The target was a TRASH domain-containing protein from a marine sediment metagenome.

Target sequence (residues cited without a prefix): MMPLPPNTVEVKPENKCDVCGEKNARYYNITYYIHVCGMKCFEEFIVGYNREIEEISRKLLKPDETDAVRKEKDDL

Starting antibody Fv (heavy chain H: and light chain L:, each numbered sequentially): VH: QVQLKQSDAELVKPGASVKISCKASGYGQYVLLRHWVKQKPEQGLDWIGYINPYSGNTKYNEKFKDKVTLTADKSSSTASMHLNSLTSEDSAVYFCKRKQGNLDYWGQGTTLTVSS VL: DILMTQSHKFMSTSVGDRVSITCKASQDVGSFLAWYQQKPGRSPKVLIYSATKRQTGVPDRFTGSGSGTDFTLTISNVQSEDLTDYFCQQDDSAPYTFGVGTKLELK

Computed backbone of the complex, before any changes:
Amino acid sequence: MMPLPPNTVEVKPENKCDVCGEKNARYYNITYYIHVCGMKCFEEFIVGYNREIEEISRKLLKPDETDAVRKEKDDL
Amino acid sequence: QVQLKQSDAELVKPGASVKISCKASGYGQYVLLRHWVKQKPEQGLDWIGYINPYSGNTKYNEKFKDKVTLTADKSSSTASMHLNSLTSEDSAVYFCKRKQGNLDYWGQGTTLTVSS
Amino acid sequence: DILMTQSHKFMSTSVGDRVSITCKASQDVGSFLAWYQQKPGRSPKVLIYSATKRQTGVPDRFTGSGSGTDFTLTISNVQSEDLTDYFCQQDDSAPYTFGVGTKLELK
């Protein structure tokens, strides 16, 4: 069994997974305040979270052009 | 704090289509499910469905599957609900909502009025 | 679909009273039950999740109880701001259905 990620504890299945919404949560991560049913959903969250950070960094490098592009995408 | 900002109220004619948007701001927004709820004054609340904005995975209440299409734009943290072939029965307030751990976040609601 | 029944659409009370709002599920939903408060023109606000657990920032006069099919939201020492609408919702299985609501009114 692989070790749990940092700040991750096992919990009773009293909540639905925040990522998939279907399976009962077996873990809570204190750093991200999320309930997950397993490490696959936790990894999916981490991948998406890292893309969010990358997107924020991109806006800081080109704020004016990025804002205009973002507004056009919001209309789709 | 996490906020869900919905698009403005819409007044539309029967037979038209409409898009209601839900833009997330704050921490951890890209991967958590965006749920949609319909509220009519005397009929209460109906769960419409959800979308995972990162994977694109959706689940629909069968009641709405031919009326509603859920989409998401990964780059803008915006989920959208598309309603087609509008009738007066579609007039309602529509909410988006999101759960993170024990926290529950709701958008401010978007009023849709379908009037001839 | 799981039918969520709130037996009273309206309930009358006075400030300072204790009132209990009930919700019955048509099948066992375990502890996957939430209670929401909604004020006119506003979004629902969760009070209780997992049937019995109070959300952060919710006064301790709000208490959730029950499991399976029978659930109760109890408001002790009712305040004037509590005179509004309350809904239950199950999130055990899709579609995640709501009760029709109970409006708490001044006696």

Every structure and binding effect described here is a computational prediction, not a measurement.

In the first mutant, L:F32T, affinity for the target was predicted to decrease. L:F32, in CDR-L1, had rested against the target's loop residues E14, N15, K16 and N24, and with threonine there no reliable complex emerged. A small polar side chain probably could not cover the surface that the ring had. The starting design remained the running best.

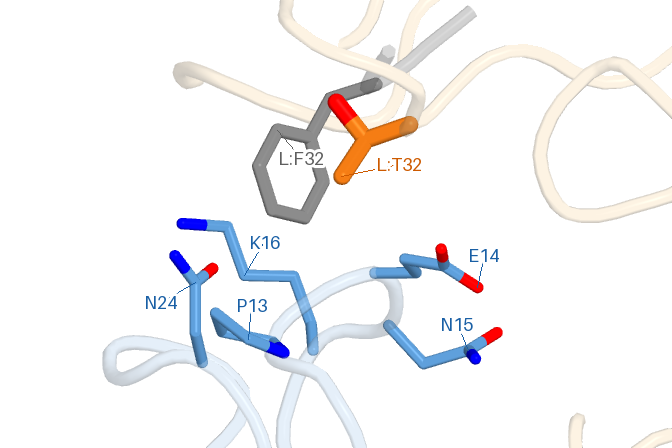
L:F32T beside P13, E14, N15, K16 and N24, with the old side chain in gray, the new one in orange and the target's residues in blue. Dashes in these pictures mark polar contacts in a single prediction; only those that persist from model to model count as bonds in the text.

What H:S55T+H:G101L produced was weaker predicted binding, and the pair was dropped. H:S55 had only grazed E44, whereas H:G101, in CDR-H3, had used its backbone to hydrogen-bond with D18 and with the backbone of strand residue Y33. The mutant's placement was uncertain. So close an approach may leave no room for leucine, although the two mutations were not separated.

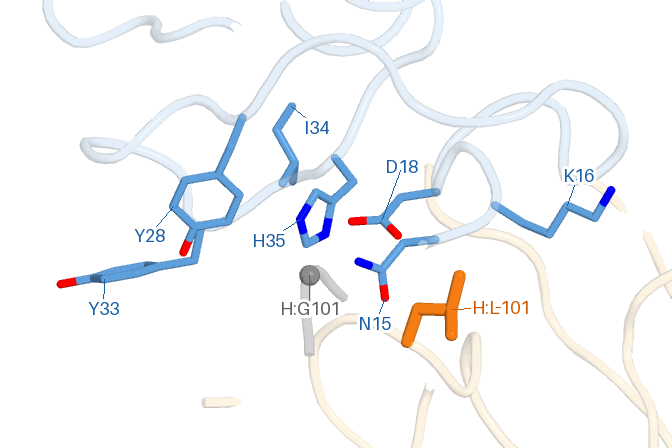
H:G101L, laid onto the earlier design's pose, near N15, K16, D18, Y33, I34 and H35.

With H:N52Q+H:Y54M applied, predicted binding was enhanced, and this mutant became the running best. In CDR-H2, H:N52 had hydrogen-bonded to the backbone of V19; the longer glutamine reached E44 on the target's helix. Methionine kept the tyrosine's contact with E44 and G48 but gave up V47 and R51. The new hydrogen bond may have outweighed the lost packing, but the gain belonged to the pair.

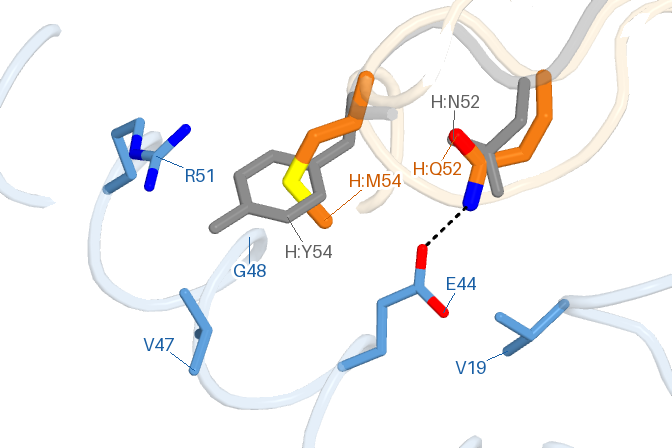
H:N52Q+H:Y54M with V19, E44, V47, G48 and R51.

H:Y27R+H:Y30F was computed to be unfavorable for binding and was set aside. Both tyrosines of CDR-H1 had lain along the helix. H:Y27 had covered Y49, I53 and I56, of which arginine retained only Y49, plausibly because a charged group suits isoleucines poorly. H:Y30 had touched R51 and E52 and made a backbone hydrogen bond to E52, while phenylalanine merely brushed E52. H:M54 also lost touch with E44.

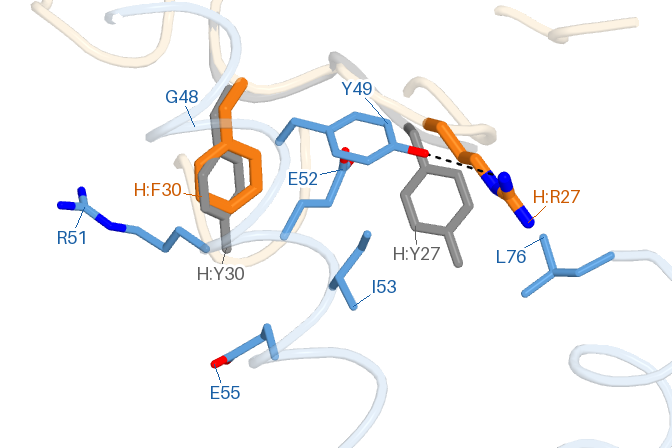
H:Y27R+H:Y30F near Y49, R51, E52 and I53.

For H:V31A+H:Q100Y, affinity was expected to fall sharply, so the running best stood. H:V31 had sat against helix residues F45 and G48, and H:Q100 had hydrogen-bonded to the backbone of Y32. No dependable binding mode was found for the mutant. Alanine may have left a hydrophobic gap, tyrosine may have been unable to replace the amide's bond, or both.

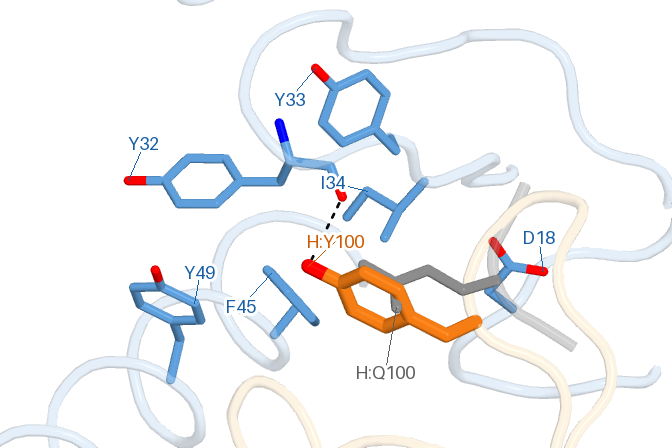
H:Q100Y near Y32, Y33, I34, F45 and Y49.

H:Y27W+H:L33M gave much weaker modelled binding and was discarded. H:Y27 had been covering its patch on the helix and H:L33 had touched loop residue V19, but the mutant could not be placed with confidence. Both replacements stayed largely hydrophobic, which suggested that shape mattered at one or both sites.

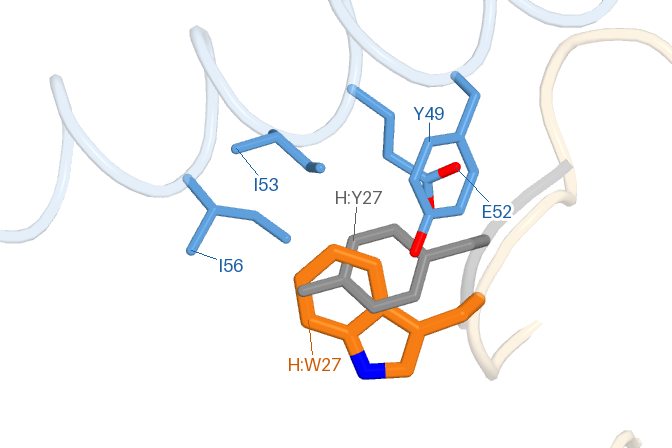
H:Y27W beside Y49, E52, I53 and I56.

With H:Y27D+H:L33F in place, binding was again predicted to be greatly reduced, and neither mutation was kept. The complex was too uncertain to give new contacts. Aspartate would have brought a short, charged side chain to a hydrophobic patch near the acidic E52, and phenylalanine might have crowded V19. Which mattered more was unresolved.

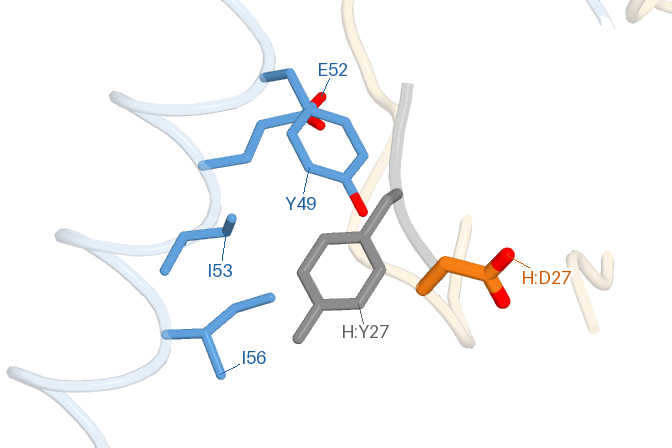
H:Y27D, laid onto the earlier design's pose, beside Y49, E52, I53 and I56.

H:K99N+L:S31Y had essentially no effect on predicted binding, and the running best was unchanged. H:K99 had formed a salt bridge with D18; asparagine instead hydrogen-bonded to that residue's side chain and backbone. L:Y31 leaned on E14, which serine had hardly reached. Elsewhere, H:Y27 gained F45 and a bond to the Y32 backbone but lost I56, H:M54 gained V47, and the bonds from H:Q100 to Y32 and H:G101 to D18 disappeared. Gains and losses apparently cancelled.

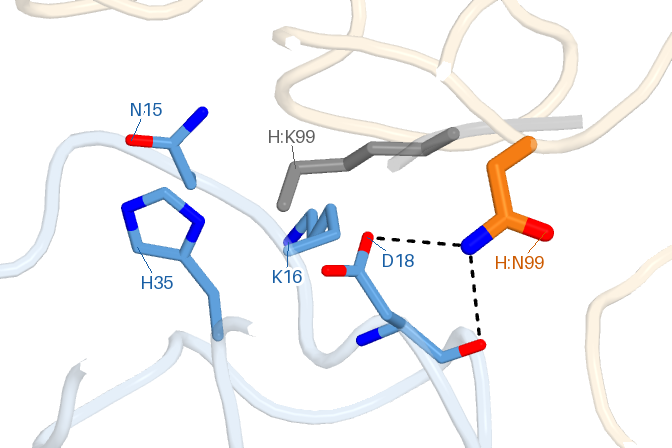
H:K99N with N15, K16, D18 and H35.

In the case of L:S50E, predicted affinity dropped steeply, and the mutant was rejected. L:S50, in CDR-L2, had hydrogen-bonded to the backbone of E14, and the glutamate left the model without a convincing complex. A longer, negative side chain next to the target's own glutamate probably brought both crowding and repulsion.

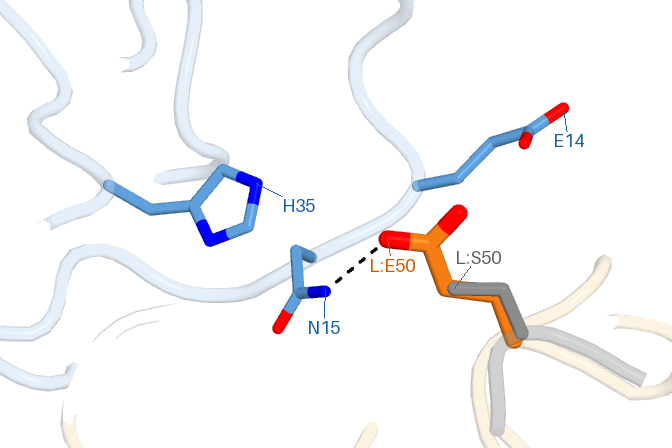
L:S50E near E14, N15 and H35.

What H:M54Y+L:F32W yielded was weaker computed binding, so it was not carried forward. The restored H:Y54 touched G48 and hydrogen-bonded to R51, but lacked methionine's contact with E44. Tryptophan covered the same residues as L:F32, namely P13 through K16 and N24. Around them, some packing was gained, but H:Y27 lost I56, and the bonds from L:S50 and L:Y96 to the backbones of E14 and G21 vanished. The larger ring may have nudged the target's loops.

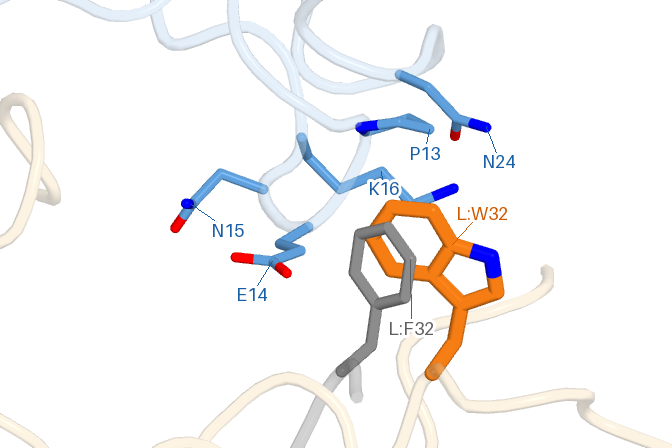
L:F32W against P13, E14, N15, K16 and N24.

With H:Q29N+L:S31H applied, binding was predicted to improve, making this the running best. The shorter H:N29 kept glutamine's backbone hydrogen bond to E52 and added a bond through its side chain, while histidine settled against E14, where serine had made only slight contact. H:M54 lost E44, and framework residue H:K74 was no longer close to the like-charged R51. Better pairing with either glutamate, or the eased repulsion, could have accounted for the gain.

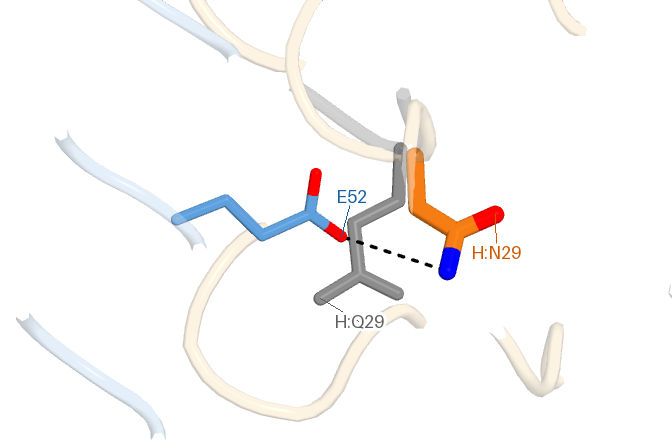
H:Q29N beside E52.

L:F32Q was strongly unfavorable in the prediction and was dropped. Phenylalanine's contacts with P13 through K16 and N24 gave way to an ill-defined complex. As with threonine, a polar side chain did not substitute for the ring, suggesting that this polar stretch of the target was better served by a flat surface than by another hydrogen-bonding group.

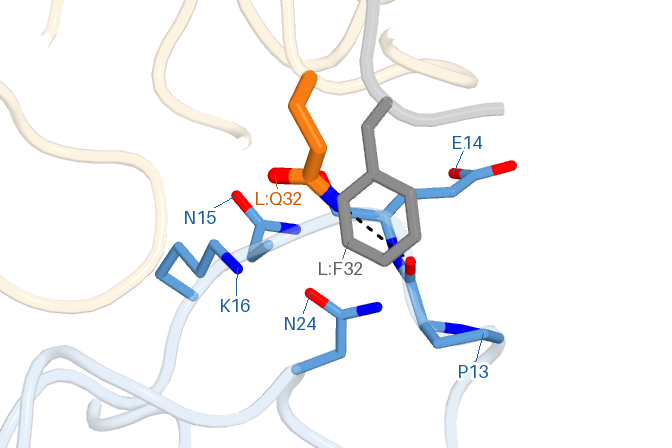
L:F32Q near P13, E14, N15, K16 and N24.

For H:Y50I+L:Y49R, affinity was expected to decrease greatly, and the running best held. H:Y50 had hydrogen-bonded to E22 and the backbone of C20. The mutant bound in a different pose, with the isoleucine against I56 on the helix. Framework residue L:Y49 had just skimmed N15, and arginine found no lasting partner. Losing the aromatic side chain at the C20 to E22 loop may have released the pose, though the arginine could have contributed.

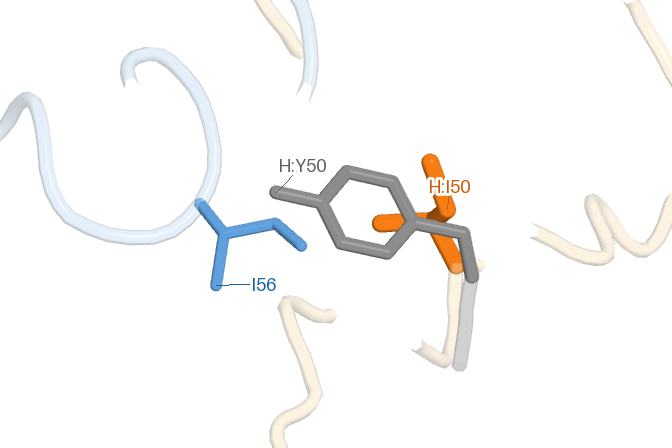
H:Y50I with I56, the old binder laid onto the new pose.

L:H31S+L:F32W resulted in weaker predicted binding and was not kept. Serine gave up histidine's contact with E14, and tryptophan again covered the same residues as phenylalanine. Despite some new packing nearby, L:S50 lost its bonds to N15 and the E14 backbone, and L:Y96 lost its bond to G21. The E14 and G21 bonds had thus gone in both tryptophan mutants, hinting that the ring was too large, although it was never tried alone.

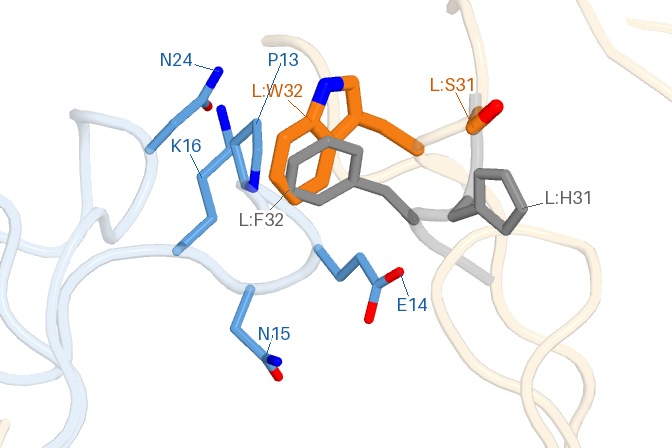
L:H31S+L:F32W near P13, E14, N15, K16 and N24.

With H:Q100I+H:G101R applied, modelled binding was severely reduced, and the pair was discarded. These residues had tied CDR-H3 to D18 and to the backbones of Y32 and Y33, and the mutant had no trustworthy placement. Isoleucine has no side-chain hydrogen-bonding group, and arginine, like leucine earlier, may have been too bulky for the glycine's position, even with the acidic D18 nearby.

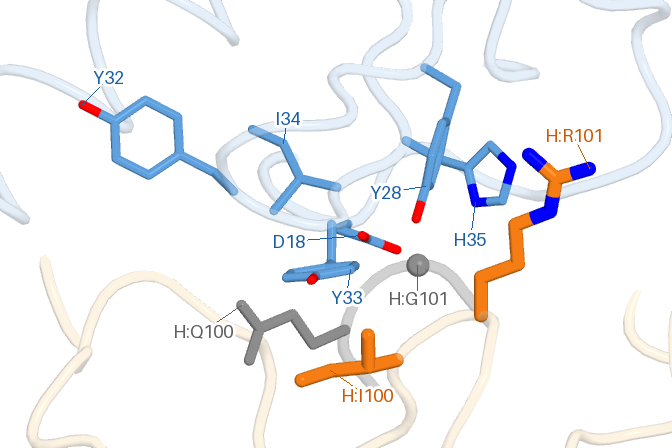
H:Q100I+H:G101R, laid onto the earlier design's pose, near D18, Y32, Y33, I34 and H35.

L:D92Y was computed to be favorable and became the running best. This CDR-L3 position made a backbone hydrogen bond to K16 both before and after, while L:S50 exchanged its bond to the E14 backbone for simple contact with E14. The contacts did not explain the gain. One possibility was that removing a negative charge helped near the target's acidic loops.

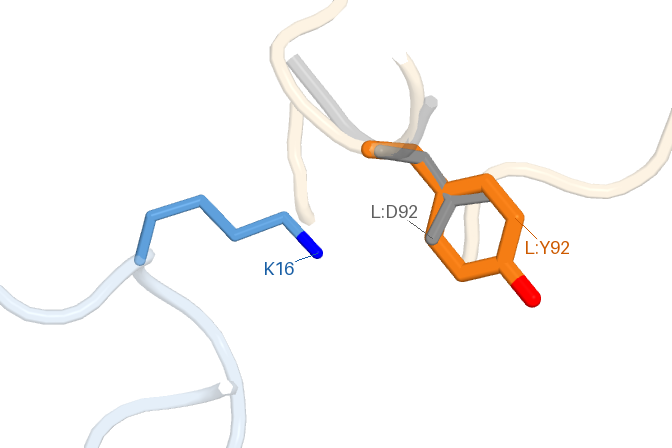
L:D92Y beside K16.

In the case of H:K59T, predicted affinity fell a long way, and the mutation was rejected. H:K59, in CDR-H2, had lain against E22 and formed a salt bridge with it; threonine made no consistent contact. The pose shifted, H:Y50 lost its bond to E22, L:F32 lost P13 and L:S50 lost E14. Threonine was probably too short to hold E22, an apparent anchor for the wider interface.

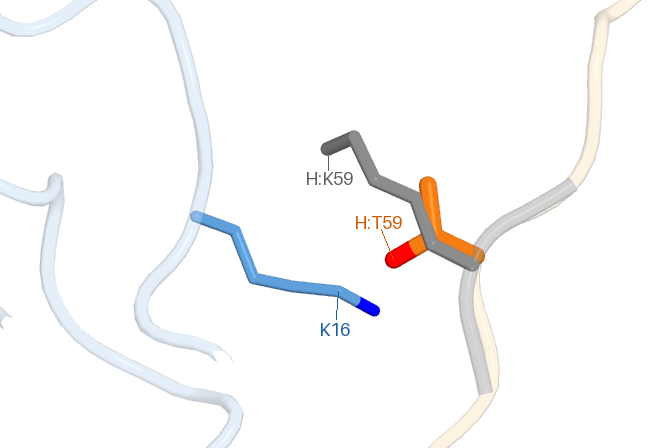
H:K59T, with the old binder laid onto the new pose and K16 drawn.

What H:Y50W+H:K59H produced was tighter predicted binding, and it became the running best. Tryptophan replaced tyrosine's hydrogen bonds to C20 and E22 with broad contact across C20, G21 and E22. Histidine held E22 by a hydrogen bond in place of the salt bridge, and H:Q52 lost a bond to the V19 backbone. The pair suggested that this loop needed aromatic cover and a partner for E22, but not necessarily a lysine's charge.

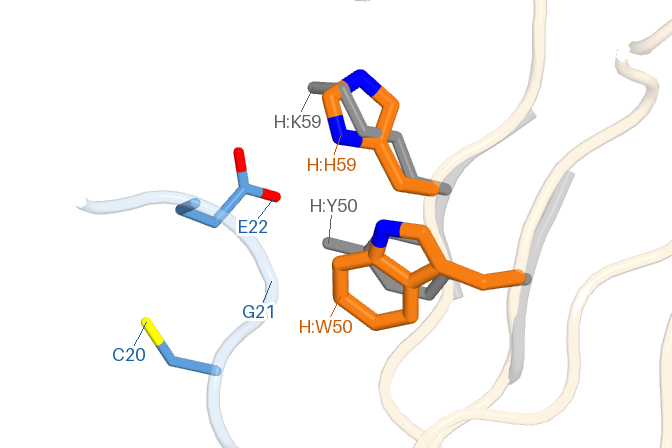
H:Y50W+H:K59H with C20, G21 and E22.

That mutant was the best overall. It carried H:Q29N+H:Y50W+H:N52Q+H:Y54M+H:K59H+L:S31H+L:D92Y, had a confidently modelled interface and was predicted to bind far better than the starting design.

Final sequence: VH: QVQLKQSDAELVKPGASVKISCKASGYGNYVLLRHWVKQKPEQGLDWIGWIQPMSGNTHYNEKFKDKVTLTADKSSSTASMHLNSLTSEDSAVYFCKRKQGNLDYWGQGTTLTVSS VL: DILMTQSHKFMSTSVGDRVSITCKASQDVGHFLAWYQQKPGRSPKVLIYSATKRQTGVPDRFTGSGSGTDFTLTISNVQSEDLTDYFCQQDYSAPYTFGVGTKLELK

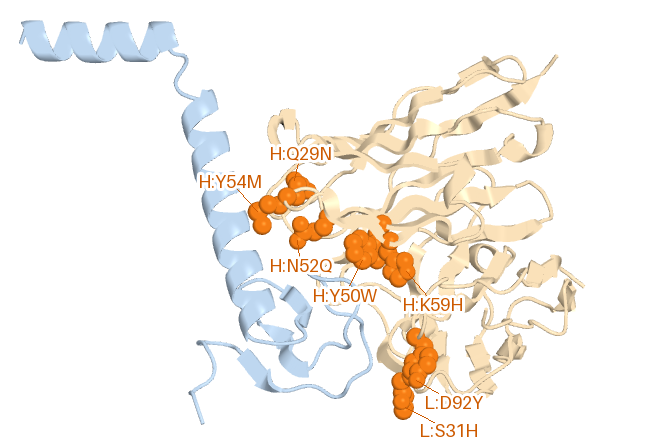
The whole final complex, with the target in pale blue, the binder in pale orange and the side chains that differ from the start as orange spheres.

Along the target's helix, the predictions favored tyrosine at H:27 over Y49, I53 and I56, tyrosine at H:30 against R51 and E52, and the hydrophobic H:V31 and H:L32 at F45. Backbone bonds from H:G28 and H:N29 held E52, while glutamine at H:52 reached E44, with methionine at H:54 over G48. At the center, they favored keeping H:G101 and H:Q100 for their bonds to the Y33 and Y32 backbones, with a hydrogen-bond donor such as H:K99 for D18.

On the target's loops, they favored phenylalanine at L:32, histidine at L:31, and the small L:S50 with the positive L:K53 around E14. Tyrosine was preferred to aspartate at L:92, and L:Y96 kept its bond to G21. The C20 to E22 loop was best served by an aromatic at H:50 and a donor at H:59 long enough to reach E22, with tryptophan and histidine the preferred pair.

The clearest things to avoid, each seen in a single mutation, were a polar replacement for L:F32, an acid at L:50 and a short side chain at H:59. On the less direct evidence of paired mutations, the predictions also disfavored bulk at H:101, tryptophan at L:32 and replacing H:Y27, H:L33 or H:Q100.